Researcher: The target is a peptidase M41 domain-containing protein from Streptomyces, possibly just one domain of it. The site is a mostly helical patch bordered by strand and loop residues, and the binder is an antibody Fv.

Target sequence: MTRRLLAEHEAAHAVVAAHYGQTVDSIRVGQQQGETRYSGTATPREHAAISAAGDLFNRELGTVRYEDFGCGDLADIEREHGLHALWRANRDARAVLVGQRQLVLDLADRLMDTPVLQLG

Starting design: VH: QVQLVQSGAEVKKPGASVKVSCKAFGYIFLNYAIHWVRQAPGQGLEWVGWIVPQFGLARYAQKFQGRVTMTRDTSISTAYMELSRLRSDDTAVYYCARSLGFGASGALGYWGQGTMVTVSS VL: DIQMTQSPSSVSASVGDRVTIACQASQSIGYNLNWYQQRPGKAPQLLIYKANTLQSGVPSRFSGSGSGTDFTLTINSLQPEDFATYYCQQDVGGTLTFGGGTKLEIK

Predicted starting complex, target first:
């Protein structure tokens, strides 16, 4: 995953977390990995949407071509209850991120220049 | 009850800077963007930019790029707009306004009372 | 930047009249269009967001319609407090642009 893809990925986590009233404590974009730390009283459903946000933004809303690796096989392996919860998490994240796309991109731009943001 | 209270009127000379404050009450400051909108006497509304307090992240209208800085102090729930290298056509009422929802996009649901900034020689 | 053109720039009307105000975007903005009322000497107030949703506390005589590039604010049965300046505003792409305003005056 390129630095830009990581930056957008972590920014998306942060934006969805903030949308649900969480305090975003820090955002980090490293060489191969990123991290968004947040705290608060999010519900399990909200946590799931926050968790889904990064990959969803990269797949559907990002500025860099996202290569799709083997997504078909995941459906064959997963339980219907797990698949339903994943669909809901993706739907919830999408609803937030579509309206906040430019905020994610602007935050990603900041992370390209300042790869560690201490916020909260 | 959401309320935005701005700093008082300012009179400045060309070339100076002005910093207008906007103190927020009645909501969680980190959860909503603050926009700045100005209105010259007898004229329409002009968007200056926004800040998202959660991230300290700001975006400015192209016209103001390089002359405006938007900041905030989360410990006192206050946003600031500083405009530098003032000229007479910067004379306007400057409003802060809060978006309806989180993030920088959306409708401006709550407005401060406005701050008159007069730039004259 | 997306330009917003309002028409007319002013309109004269009487209490009880029905008035429409038009707003046109230079490119499609979907439903991302908001309407504001500004009385003399006061800050603007949000009337309608997302083209057709009334803000809380706004009387039902106000309505918005349109999508894409063409939008309309309608005021049915004008009241004395409705004589003000009205602005449309787009909020697409992380920037905001206002229309030039329409001054609604008492005839």

How do they meet?

Modeller: The structures here are predictions, and every effect on binding is computed from them rather than measured. Numbering runs sequentially along each chain, without an antibody scheme. Heavy CDR-H2 lies against the target helix carrying Leu103, Asp106 and Leu107, and reaches across to target Ala14, Val15 and Val24. Heavy CDR-H3 meets target Ala18, His19, Gly99, Gln100 and Leu103. Each trial is compared with the template, the best design so far.

Researcher: What does heavy F55Y do?

Modeller: Heavy Phe55, in CDR-H2, nestles among target Ala14, Val15, Val24, Leu103, Leu107 and Leu119. With tyrosine, the modelled interface deteriorates sharply. No reliable binding pose emerges, probably because this nonpolar pocket offers the added hydroxyl no good partner.

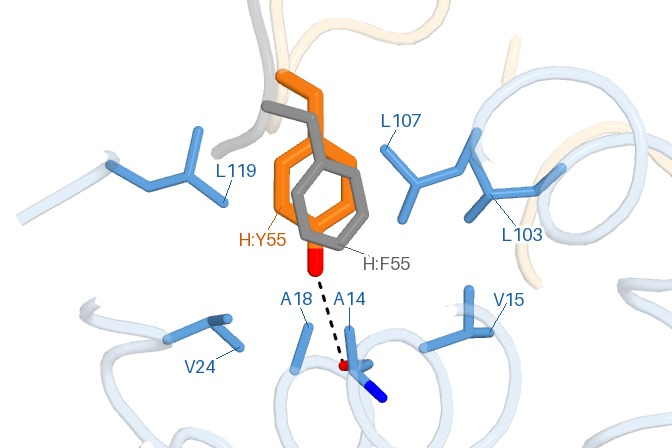
Heavy F55Y, with the old side chain gray, the new one orange, and target residues including Val15, Val24 and Leu107 blue. These views use one predicted model apiece and draw its polar contacts as dashes; some don't hold up in repeat predictions, and the text doesn't count them.

Researcher: And heavy G103H?

Modeller: Heavy Gly103, in CDR-H3, only grazes target Gln100 and Leu103. The mutation scores below the template. Histidine brushes those residues plus target Ala18 and His19, while neighbouring heavy Phe102 loses its packing against target Ala18 and Leu103. The extra bulk seems to displace a more useful side chain.

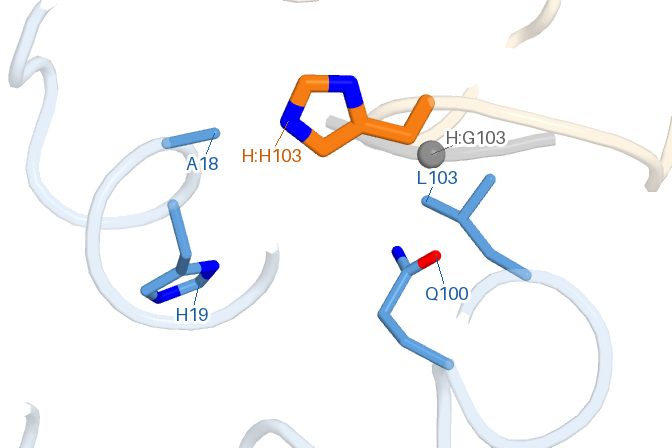
Heavy G103H beside target Ala18, His19, Gln100 and Leu103.

Researcher: What about heavy L57R?

Modeller: Heavy Leu57, in CDR-H2, rests against target Asp106 and Leu107. Arginine scores far below the template, and the antibody cannot be placed with confidence. Despite the nearby aspartate, a long, charged side chain may be a poor substitute for leucine's nonpolar packing.

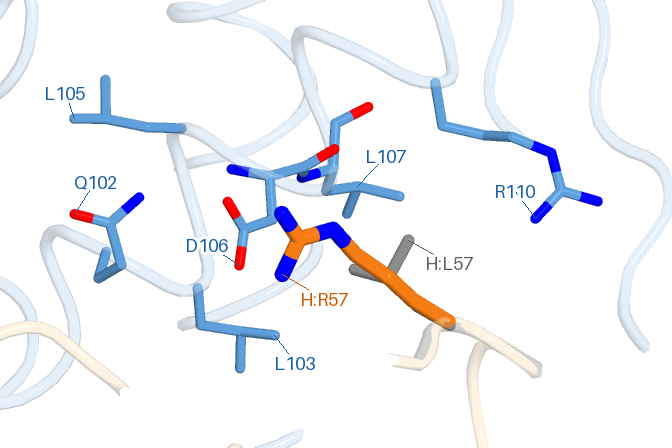
Heavy L57R laid onto the template's pose, near target Asp106, Leu107 and Arg110.

Researcher: How does heavy V52L fare?

Modeller: Heavy Val52, also in CDR-H2, leans on target Leu103. The modelled interface deteriorates greatly, leaving no dependable pose. Leucine is still hydrophobic, so its greater length or different branching is the likely problem.

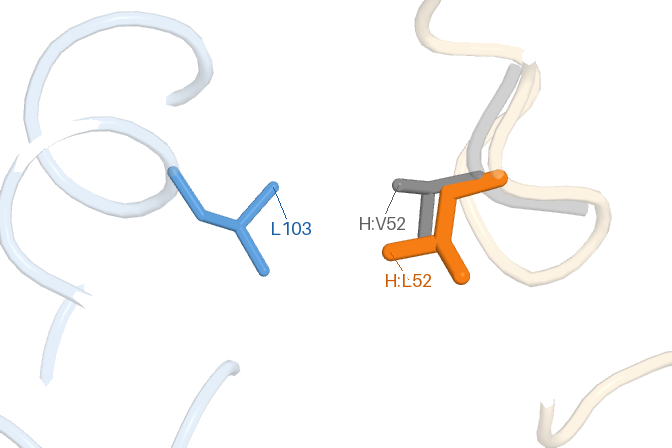
Heavy V52L next to target Leu103.

Researcher: What happens with heavy R59Q?

Modeller: Heavy Arg59, in CDR-H2, lies along target Gln102 and forms a salt bridge with target Asp106. This variant scores far below the template, and its placement is uncertain. Glutamine is shorter and neutral, which points to the loss of the charge pair as a cause.

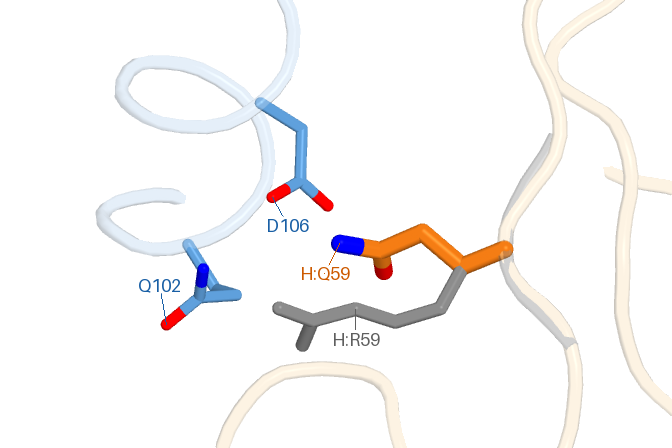
Heavy R59Q superimposed on the template's pose, with target Gln102 and Asp106.

Researcher: And heavy F55I?

Modeller: The ring of heavy Phe55 spans the pocket between target Val15, Val24, Leu107 and their neighbours. With isoleucine, the modelled interface deteriorates severely, and no trustworthy contacts can be read. Taken with tyrosine, this suggests the pocket needs both the reach of a flat ring and a nonpolar tip.

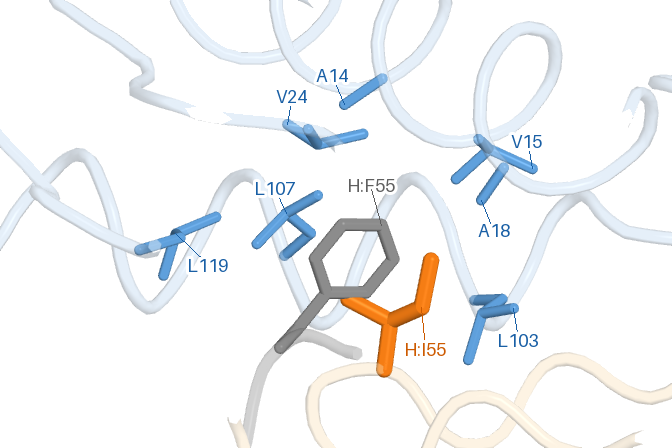
Heavy F55I among target Ala14, Val15, Val24, Leu103 and Leu107.

Researcher: What comes of heavy F102P?

Modeller: Heavy Phe102, in CDR-H3, covers target Ala18, His19 and Leu103, and its backbone hydrogen-bonds to target Gln100. Proline scores far below the template, with no convincing pose. It removes the aromatic ring and the backbone amide hydrogen while restricting the loop, and any of these could matter.

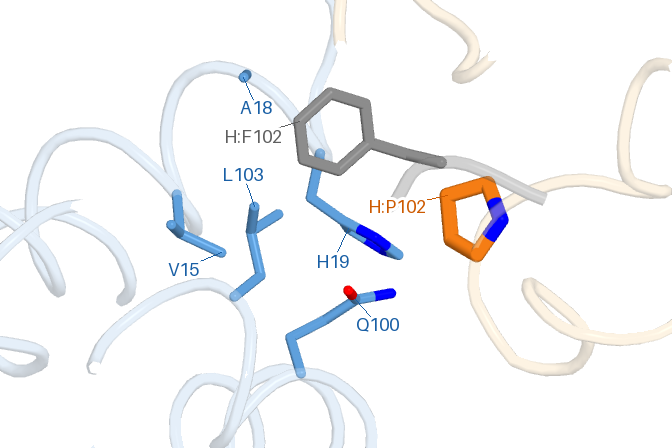
Heavy F102P laid onto the template's pose, near target Ala18, His19, Gln100 and Leu103.

Researcher: What about heavy G56D?

Modeller: Heavy Gly56, in CDR-H2, makes only glancing contact with target Arg110. The modelled interface improves, and this design becomes the template. Heavy Asp56 hydrogen-bonds to that arginine through its backbone. Its negative charge may also suit the positive neighbour, although no salt bridge is predicted.

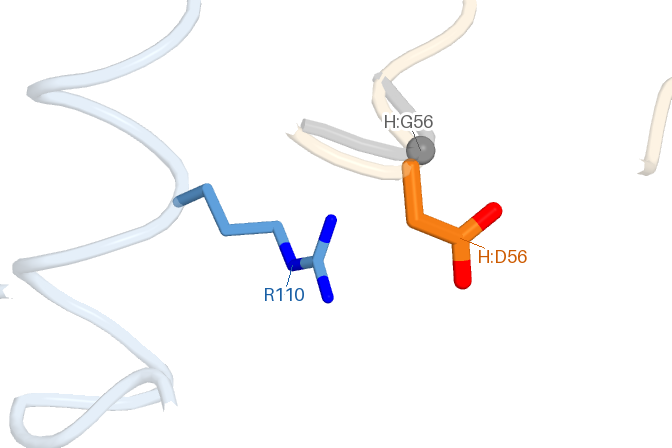
Heavy G56D beside target Arg110.

Researcher: With that carried forward, what does heavy V52R do?

Modeller: Heavy Val52 now just skims target Leu103. Arginine scores far below the new template and yields no reliable pose. As with leucine, a larger side chain may not fit, so even a lightly contacting position can have little room to spare.

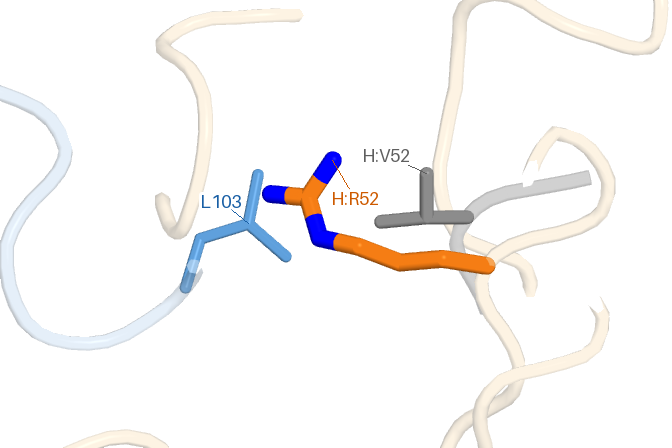
Heavy V52R next to target Leu103.

Researcher: And heavy R59N?

Modeller: Heavy Arg59 still contacts target Gln102 and pairs with target Asp106. The modelled interface deteriorates. Asparagine makes no consistent contact with the target. Both neutral amides lose ground here, which suggests that arginine's reach and charge matter.

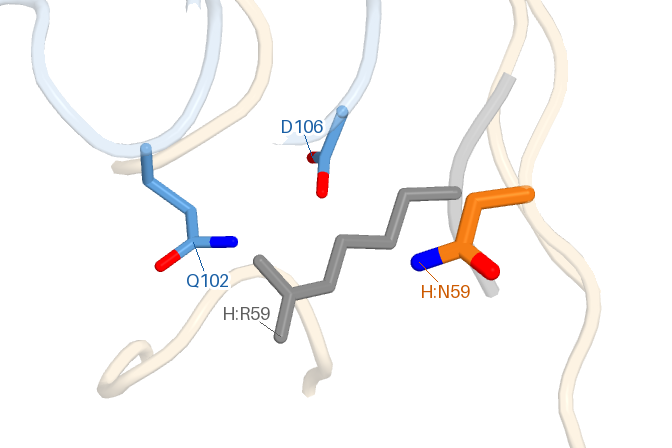
Heavy R59N with target Gln102 and Asp106.

Researcher: How does heavy L57T fare?

Modeller: In this template, heavy Leu57 sits against target Arg110 as well as Asp106 and Leu107. The mutation scores far below the template, and the complex has no well-defined arrangement. Threonine is shorter and partly polar, so it probably cannot cover the same stretch of helix.

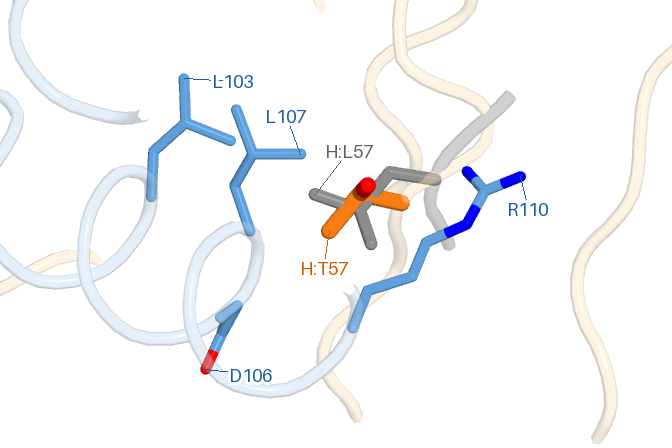
Heavy L57T near target Leu103, Asp106, Leu107 and Arg110.

Researcher: And heavy L57Q?

Modeller: That replaces the same leucine, lying across target Asp106, Leu107 and Arg110. The modelled interface deteriorates steeply, again without a credible pose. Glutamine has enough length, so the likelier common thread with arginine and threonine is polarity where nonpolar packing is needed.

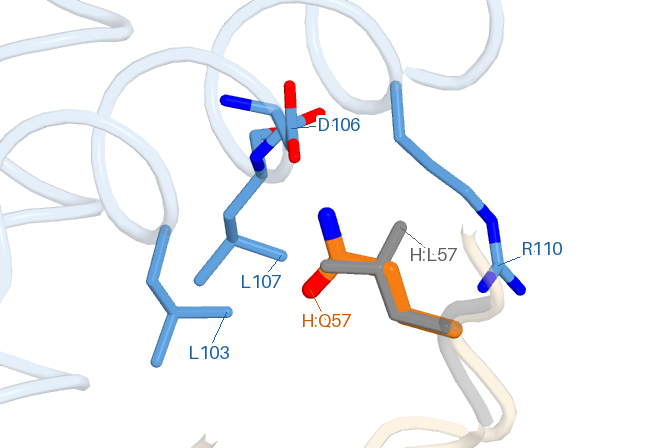
Heavy L57Q superimposed on the template's pose, near target Asp106, Leu107 and Arg110.

Researcher: What happens with heavy Q54I?

Modeller: Heavy Gln54, in CDR-H2, hydrogen-bonds to the backbone of target Gln22. Isoleucine scores below the template. It only brushes target Gln22 and Leu119, apparently giving up a hydrogen bond for little packing in return.

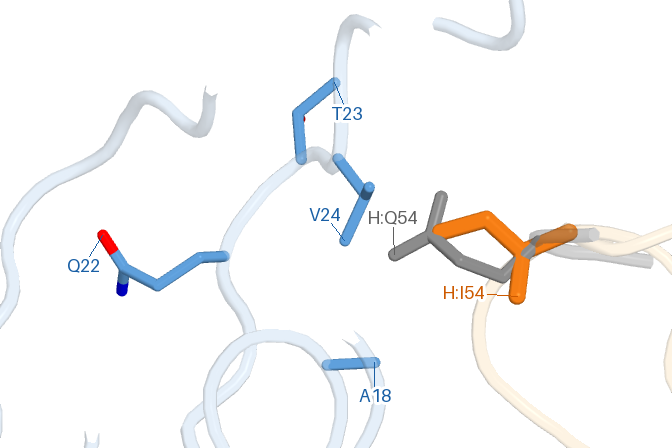
Heavy Q54I beside target Ala18, Gln22, Thr23 and Val24.

Researcher: What about heavy A104P?

Modeller: Heavy Ala104, in CDR-H3, lightly touches target Gln100. Proline scores above the template and is kept. Heavy Pro104 settles against target Leu103, adding nonpolar contact that plausibly explains the gain. Its ring may also steady the loop.

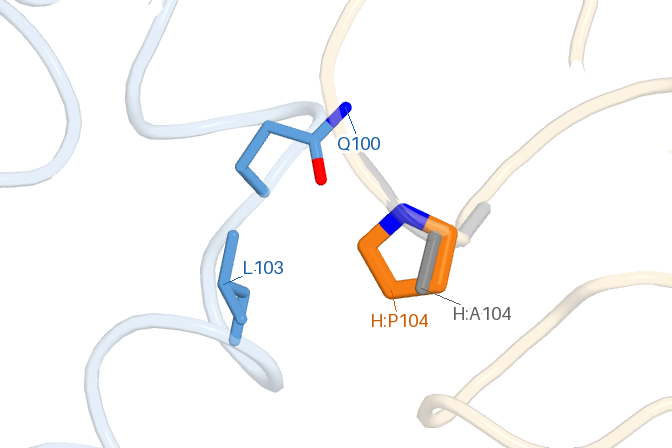
Heavy A104P with target Gln100 and Leu103.

Researcher: Which design is best overall?

Modeller: The one combining heavy G56D and A104P, with the light chain unchanged. It scores far above the starting design, though its predicted interface is only moderately confident and real binding is unknown.

Final design: VH: QVQLVQSGAEVKKPGASVKVSCKAFGYIFLNYAIHWVRQAPGQGLEWVGWIVPQFDLARYAQKFQGRVTMTRDTSISTAYMELSRLRSDDTAVYYCARSLGFGPSGALGYWGQGTMVTVSS VL: DIQMTQSPSSVSASVGDRVTIACQASQSIGYNLNWYQQRPGKAPQLLIYKANTLQSGVPSRFSGSGSGTDFTLTINSLQPEDFATYYCQQDVGGTLTFGGGTKLEIK

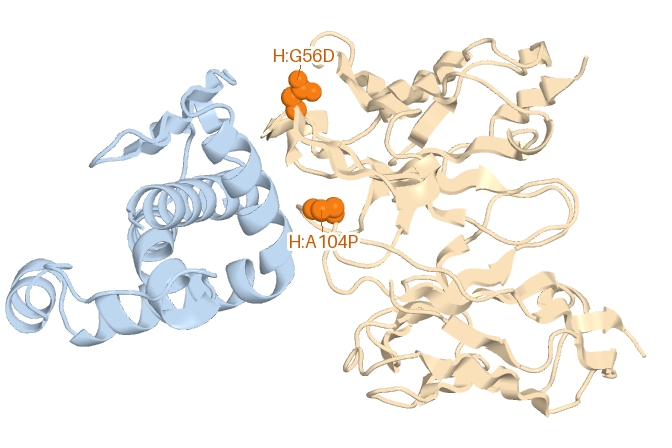
The whole final complex, with the target pale blue, the binder pale orange, and the side chains introduced by heavy G56D and A104P as orange spheres.

Researcher: So what does this target want from a binder?

Modeller: The predictions favor a nonpolar core with polar anchors around it. In the core, they favor phenylalanine at heavy 55 for the pocket around target Val15, Val24 and Leu107, leucine at heavy 57 along the helix, and a compact valine at heavy 52. Heavy Phe102 and Pro104 add packing around target Leu103.

At the edges, they favor heavy Arg59 pairing with target Asp106, heavy Asp56 beside target Arg110, and heavy Gln54 bonding to the backbone of target Gln22. Heavy Ser105 bonds to the backbone of target Gly99, though no trial tests its importance.

They disfavor adding a hydroxyl or removing the ring at heavy 55, polar side chains at heavy 57, and extra bulk at heavy 52 or 103. They also weigh against proline at heavy 102, neutral amides at heavy 59, and trading the hydrogen bond at heavy 54 for a nonpolar side chain.